User: How does a small protein grip a helical surface where greasy side chains lie among long, charged ones? The site is on a bacterial glutamyl-tRNA amidotransferase, and the binder has 68 residues.

Target: MLHAQLKEDMKTALKAREELRLSTLRGLLSALTNELVAQRRKPDELLEDDGVLSVIKRAVKQRKDSIEQFDKGGRTDLADKEKSEMEILEEYLPTQMSREDIGEAVVRVLETMPNAELRKAGIVVGAVMKELQGNADGAVVKEIVTDKLS

Starting binder: SAAARRRRLAKEQALDVLLVRELLPDEDLTEEQQEALDEFIEEYLRSEETSDEFWRRLAEFVPENIDQ

Predicted starting complex, target first:
């Protein structure tokens, strides 16, 4: 159970005085408790692995957005801290395909469509996501497809 | 408002205590360690200490007093 593993990893970080890992996992576990409460469940329950992964993915996306904003504002010190926290969270996600690998998949899918100029982006995105069996970030897939069809 | 701030602080403290109790359950602690942890938590609840300050202090407290 991923939720129970996160608690054990936080306990390990606490005992090892790993401040950044401890702080990052604390924030994640608080978000998991809030999700349980939002579902009208007891805060000491364990959220199912699919729910835990959804919360982790949301936390990673929030940090990607913050990194972009801090970089635009010239605050690379804050962006670097967000990157370090994001890397800790990403340790718990299934391996994600690289942007380059996603691009290759998009090209392959488009080659199977005889008339790509008539393809709608939503249909192409759906086909790519199906071929990749969810191993790709849907926002990245959409971005690449939109660029290829423009 | 001050009342809204106090409610947010109290909720944050309660979530922290819940998590600490889950990470360091009584079955993993001696009676003396349970008492030391209880006092540490009571000090937090009496304070206006931030959650970050509490967890930083806890990270120093546990190796010295619990994980011995």
């Amino acid at each position: 159970m991923l939720h129970a593993q996160l608690k054990e990893d936080m306990k390990t970080a606490l005992k090892a005085r790993e401040e950044l890992r401890l702080s990052t996992l604390r924030g994640l576990l608080s978000a998991l408790t809030n999700e349980l409460v939002a579902q009208r469940r007891k805060p000491d329950e364990l959220l199912e692995d699919d729910g835990v992964l959804s919360v982790i993915k949301r936390a990673v996306k929030q940090r990607k957005d913050s990194i972009e904003q801090f970089d635009k504002g010239g605050r690379t010190d804050l962006a670097d801290k967000e990157k370090s926290e994001m890397e800790i969270l990403e340790e718990y996600l299934p391996t994600q395909m690289s942007r380059e690998d996603i691009g290759e998949a998009v090209v392959r899918v488009l080659e199977t469509m005889p008339n790509a100029e008539l393809r709608k982006a939503g249909i192409v995105v759906g086909a790519v996501m199906k071929e990749l069996q969810g191993n790709a970030d849907g926002a990245v897939v959409k971005e690449i497809v939109t660029d290829k069809l423009s | 408002s001050a009342a809204a701030r106090r409610r947010r602080l109290a909720k944050e403290q309660a979530l922290d205590v819940l998590l600490v109790r889950e990470l360091l359950p009584d079955e993993d602690l001696t009676e003396e360690q349970q008492e030391a942890l209880d006092e540490f938590i009571e000090e937090y609840l009496r304070s206006e200490e931030t959650s970050d300050e509490f967890w930083r202090r806890l990270a120093e407290f546990v190796p010295e007093n619990i994980d011995q």

Expert: It has to cover the target's Met10, Leu14 and Leu29 while accommodating Lys7, Lys11 and Arg26. All structures here are computed, and every verdict on binding is a prediction from a modelled interface, not a measurement. Each design is compared with the reference, the best so far.

User: True or false: the E22D design binds less tightly than the starting binder.

Expert: False; predicted binding is roughly equal. Though shorter, aspartate on the binder's first helix keeps the salt bridge to target Lys7. The reference stays.

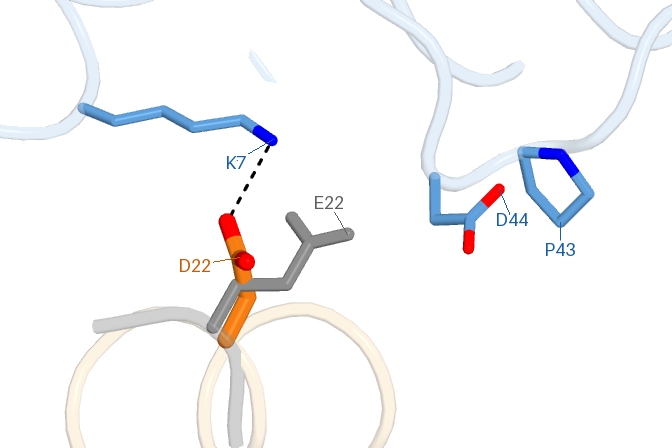
E22D near target Lys7, with the old side chain gray, the new one orange and target residues blue. Each close-up shows one of several predicted models, with close polar atoms joined by dashes; the description keeps to bonds found in a majority of the models.

User: Might L18F be expected to bind more poorly?

Expert: No; it should bind better, and becomes the reference. Leucine on the first helix touches target Pro43, while the larger ring also reaches Thr33 and Asp44, which may explain the gain.

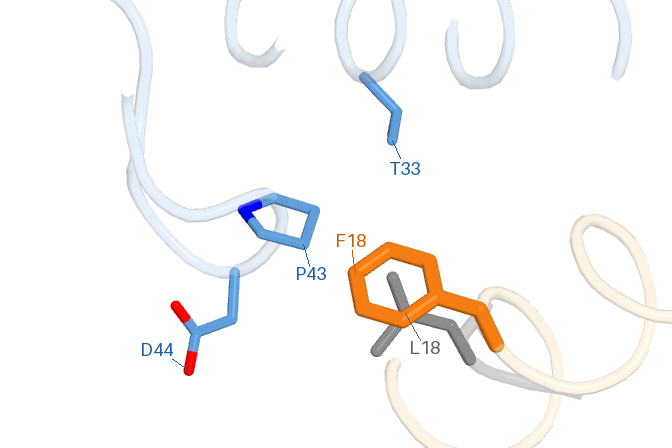
L18F with target Thr33, Pro43 and Asp44.

User: Where does R56I/A59F land relative to the reference?

Expert: Far below it, by prediction. On the binder's third helix, isoleucine gives up Arg56's salt bridge to target Glu19. Phenylalanine lies against target Leu14, Arg17, Glu18, Glu19 and Leu22, where alanine made only glancing contact. Lost charge pairing or crowding could be responsible.

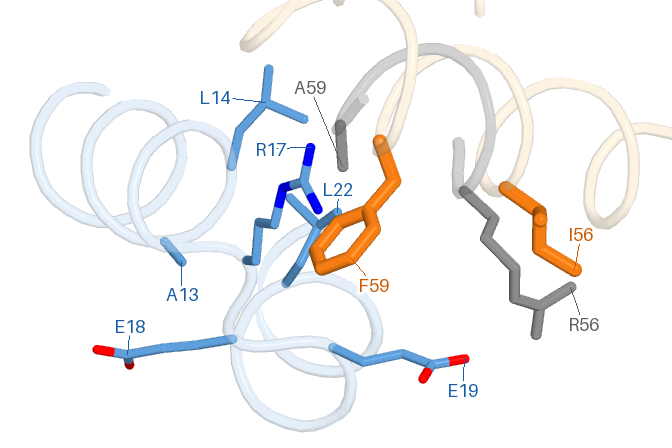
R56I/A59F with target Leu14, Arg17, Glu19 and Leu22.

User: Would you expect L23E to destabilise the complex?

Expert: Yes, it is likely much less stable. Leucine on the first helix rests against target Lys7 and Met10. Glutamate keeps those contacts and adds hydrogen bonds with target Lys11, but burying a charge beside methionine probably costs more than they return.

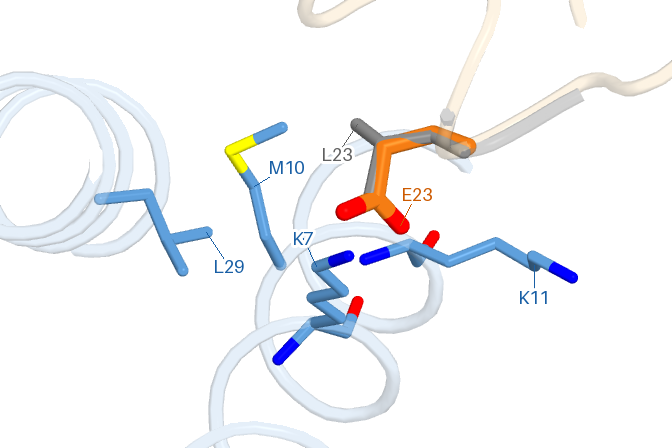
L23E with target Lys7, Met10 and Lys11.

User: Is L15F/P63A likely to strengthen binding?

Expert: Yes, likely, and it becomes the reference. Binder Leu15, on the first helix, only grazes target Thr33 and Asn34, whereas phenylalanine settles against Arg26, Leu29, Ser30 and Thr33. Binder Glu12 and Asp16 now pair with target Arg26 in place of binder Asp52. Position 63, on the third helix, makes little contact either way. The ring is a plausible cause, though the swaps come together.

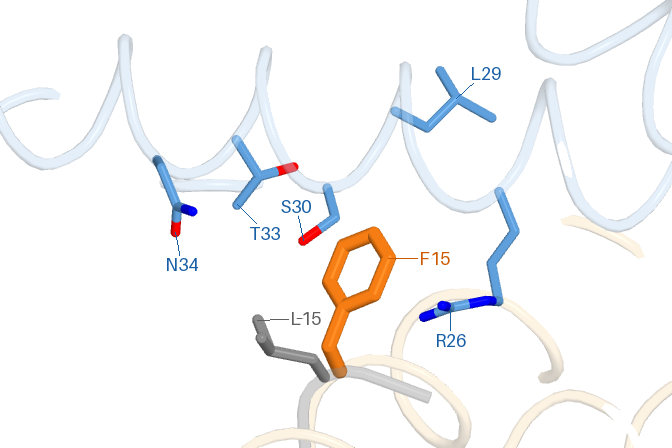
L15F with target Arg26, Leu29, Ser30 and Thr33.

User: True or false: the L19V design binds less tightly than the reference.

Expert: True, it is predicted to bind less tightly. Leucine on the first helix spans target Met10 and Leu29, but the shorter valine reaches only Met10. Binder Glu12 and Asp16 also lose their bridges to target Arg26.

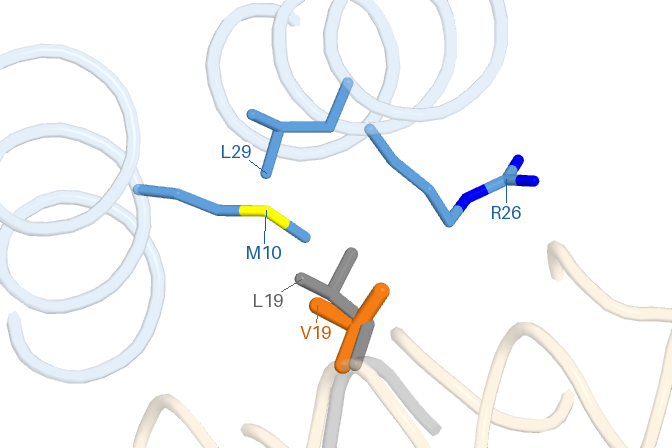
L19V with target Met10, Arg26 and Leu29.

User: Might E22Y be expected to bind more poorly?

Expert: Yes, poorer binding is expected. Tyrosine lies against target Lys7 but cannot form glutamate's salt bridge. Since aspartate is tolerated, charge seems to matter more than length here.

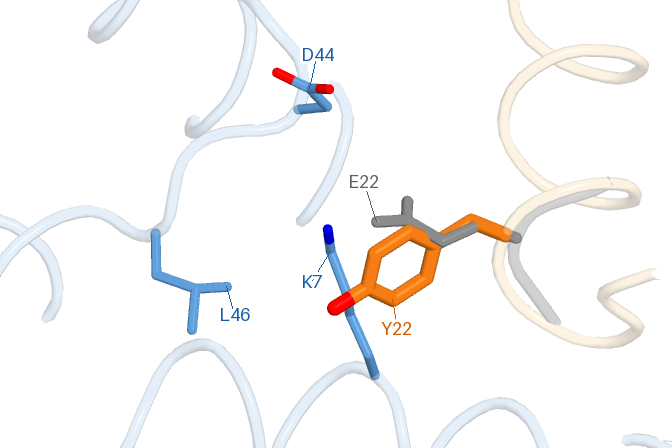
E22Y with target Lys7, Asp44 and Leu46.

User: Where does F18V land?

Expert: Above the reference in the predictions, so it takes over. Valine gives up the ring's contacts with target Pro43 and Asp44 and makes no lasting ones itself, while binder Leu23 gains contact with target Lys11. The contacts don't readily explain the improvement.

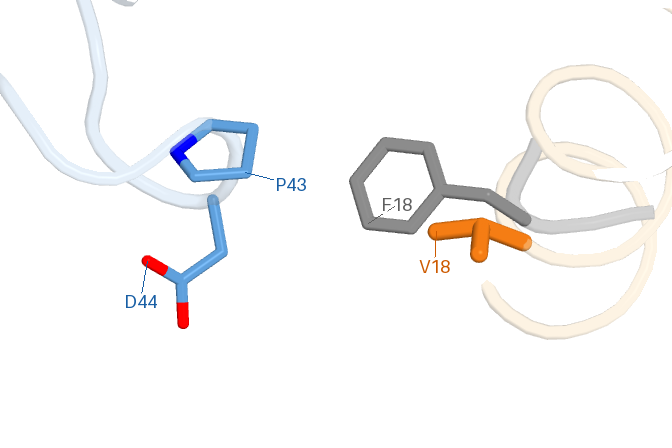
F18V with target Pro43 and Asp44.

User: Would you expect D16Y to destabilise the complex?

Expert: Yes, a large loss of stability is predicted. On the first helix, a salt bridge to target Arg26 becomes mere packing, and binder Phe15 loses touch with that arginine. The acid may hold it in place beside the ring.

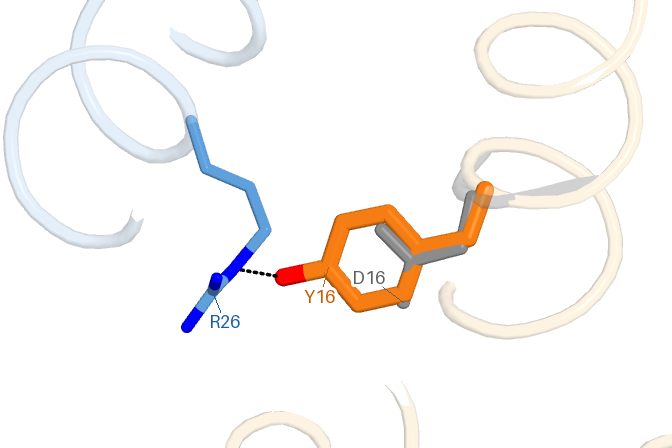
D16Y with target Arg26.

User: Is L19F likely to strengthen binding?

Expert: No, it probably weakens it greatly. The ring trades target Met10 for Ser30, keeping Leu29, while binder Phe15 loses target Arg26 and Leu29. With valine apparently too small and phenylalanine too bulky, leucine seems to fit this space.

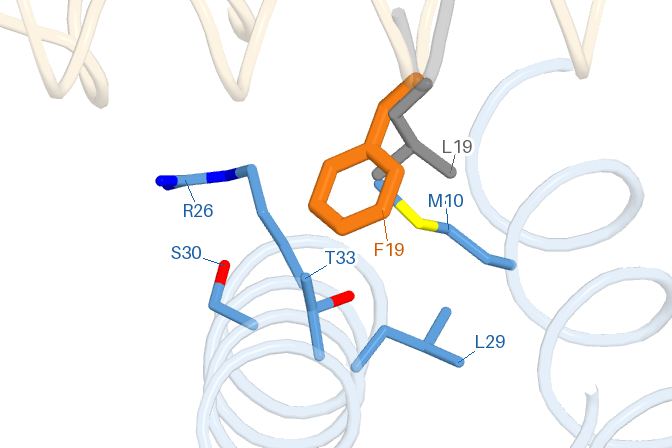
L19F with target Met10, Leu29 and Ser30.

User: True or false: the D16E/L23S design binds less tightly than the reference.

Expert: True, far less tightly by prediction. Glutamate preserves the bridge to target Arg26, but serine largely abandons leucine's hold on target Lys7, Met10 and Lys11. That lost packing is the likelier cause, although neither swap appears alone.

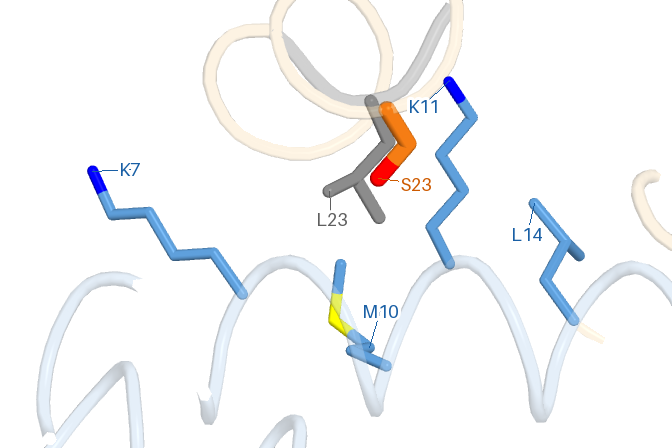
L23S with target Lys7, Met10, Lys11 and Leu14.

User: Might S51D be expected to bind more poorly?

Expert: No; binding should be similar, and the reference stays. On the third helix, serine's hydrogen bond to target Arg26 becomes a salt bridge. That arginine already pairs with binder Asp16, so another acid may add little.

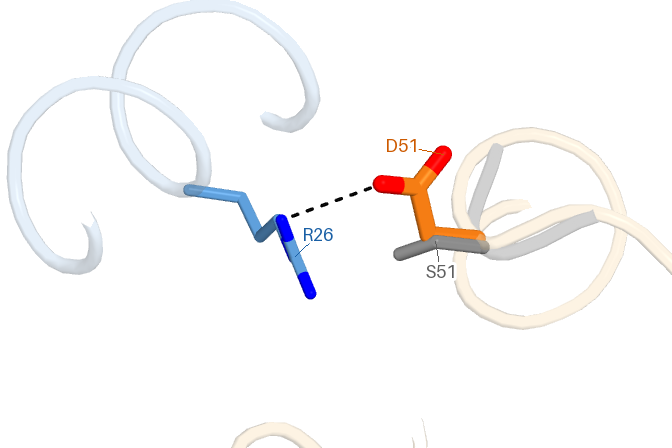
S51D with target Arg26.

User: Where does F15Q/D67E land?

Expert: Far below the reference, as modelled. Glutamine only brushes target Ser30 and Asn34, giving up the ring's packing, and binder Asp16 loses its bridge to target Arg26. In the binder's tail, either acid touches target Lys15, so suspicion falls on position 15.

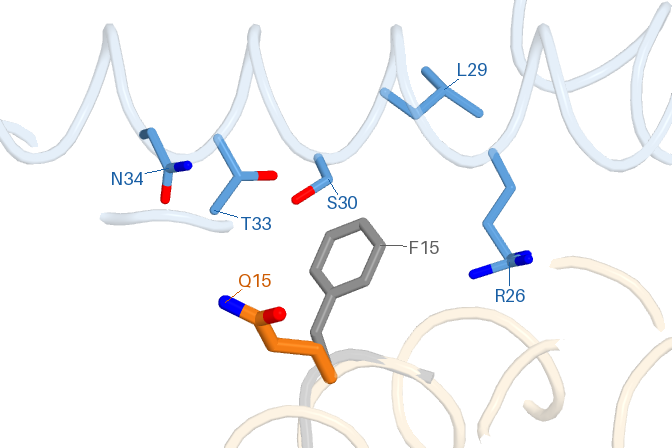
F15Q with target Arg26, Leu29, Ser30 and Thr33.

User: Would you expect L19V/L24N to destabilise the complex?

Expert: Yes, likely severely. The models settle on no reliable arrangement, so new contacts cannot be read. In the reference, binder Leu19 covers target Met10 and Leu29, and binder Leu24, in a loop, skims target Leu14. L19V alone cost less on an earlier reference, hinting that asparagine adds to the damage.

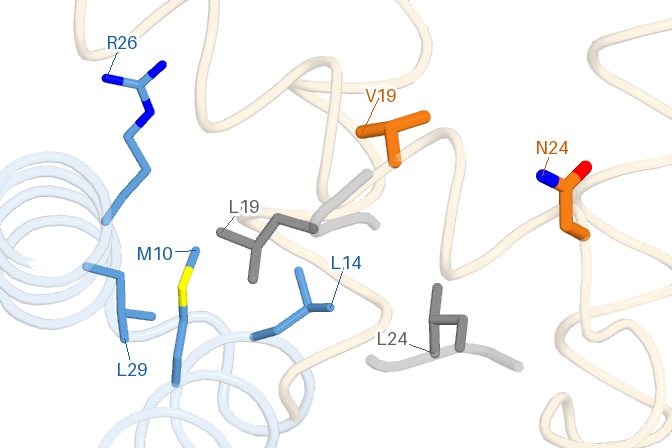
L19V/L24N laid onto the earlier design's pose, with target Met10, Leu14 and Leu29.

User: Is E12F likely to strengthen binding?

Expert: No, it probably weakens it. This first-helix glutamate is now only marginally in touch with target Arg26, and phenylalanine finds no consistent partner. The contacts say little, though losing a negative charge near the arginine might matter.

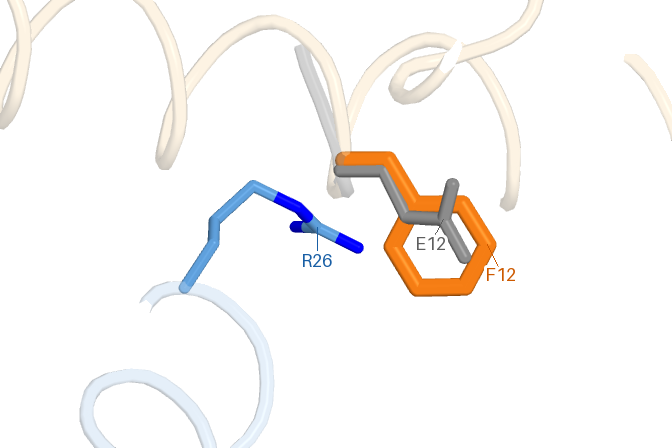
E12F with target Arg26.

User: True or false: F15Q alone binds less tightly than the reference.

Expert: True, much weaker binding is predicted. Glutamine just grazes target Ser30, the ring's packing is gone, and binder Asp16 again parts from target Arg26. This swap therefore suffices for a large loss without D67E.

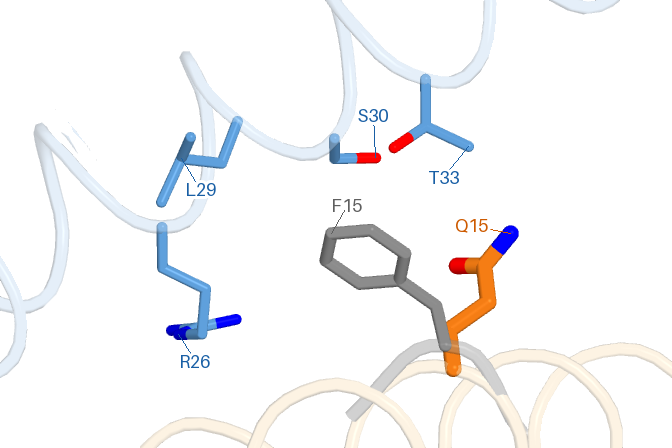
F15Q with target Arg26, Leu29, Ser30 and Thr33.

User: Might F15Y/R56Q be expected to bind more poorly?

Expert: Yes, far poorer binding is expected. Of phenylalanine's target partners, tyrosine keeps only Thr33, perhaps because its hydroxyl displaces the ring. Glutamine replaces the salt bridge to target Glu19 with a hydrogen bond to its backbone, and binder Asp16 loses target Arg26. Either swap could contribute.

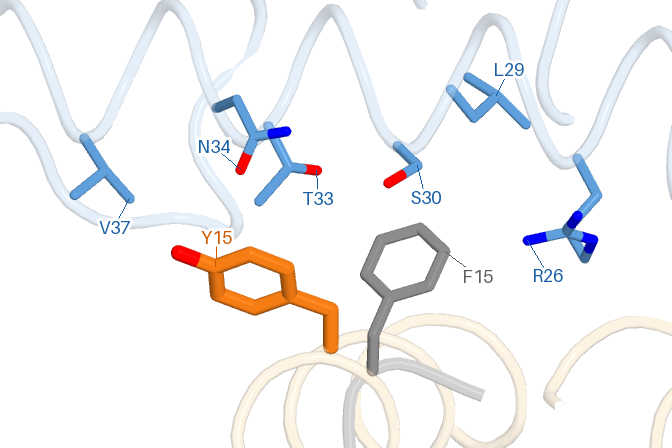
F15Y with target Arg26, Leu29, Ser30 and Thr33.

User: Which design is best overall, and what does this target want?

Expert: The best carries L15F/L18V/P63A relative to the start. It is predicted to bind far better, with a confidently modelled interface.

Final binder: SAAARRRRLAKEQAFDVVLVRELLPDEDLTEEQQEALDEFIEEYLRSEETSDEFWRRLAEFVAENIDQ

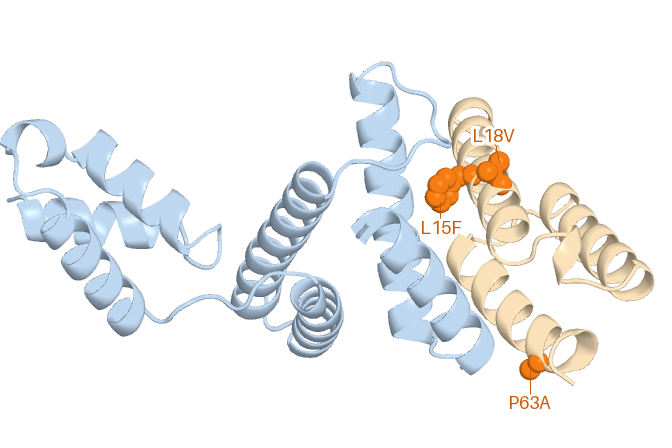
The final complex, with the target pale blue, the binder pale orange and the changed side chains as orange spheres.

The predictions favor a closely fitted hydrophobic strip on the binder's first helix: Phe15 against target Arg26, Leu29, Ser30 and Thr33, Leu19 across target Met10 and Leu29, and Leu23 against target Lys7, Met10 and Lys11. Beside it they favor acids, with binder Asp16 pairing with target Arg26 and either acid at position 22 with target Lys7. Once binder Phe15 is present, valine is preferred to phenylalanine at 18.

On the third helix, binder Trp55, Leu58 and Val62 cover target Leu14, though none is varied. Binder Arg56, paired with target Glu19, and the small Ala59 look worth keeping, but they change only alongside other swaps.

The predictions disfavor polar side chains at binder positions 15 and 23, a smaller or bulkier one at 19, and aromatic rings in place of the acids at 12, 16 and 22.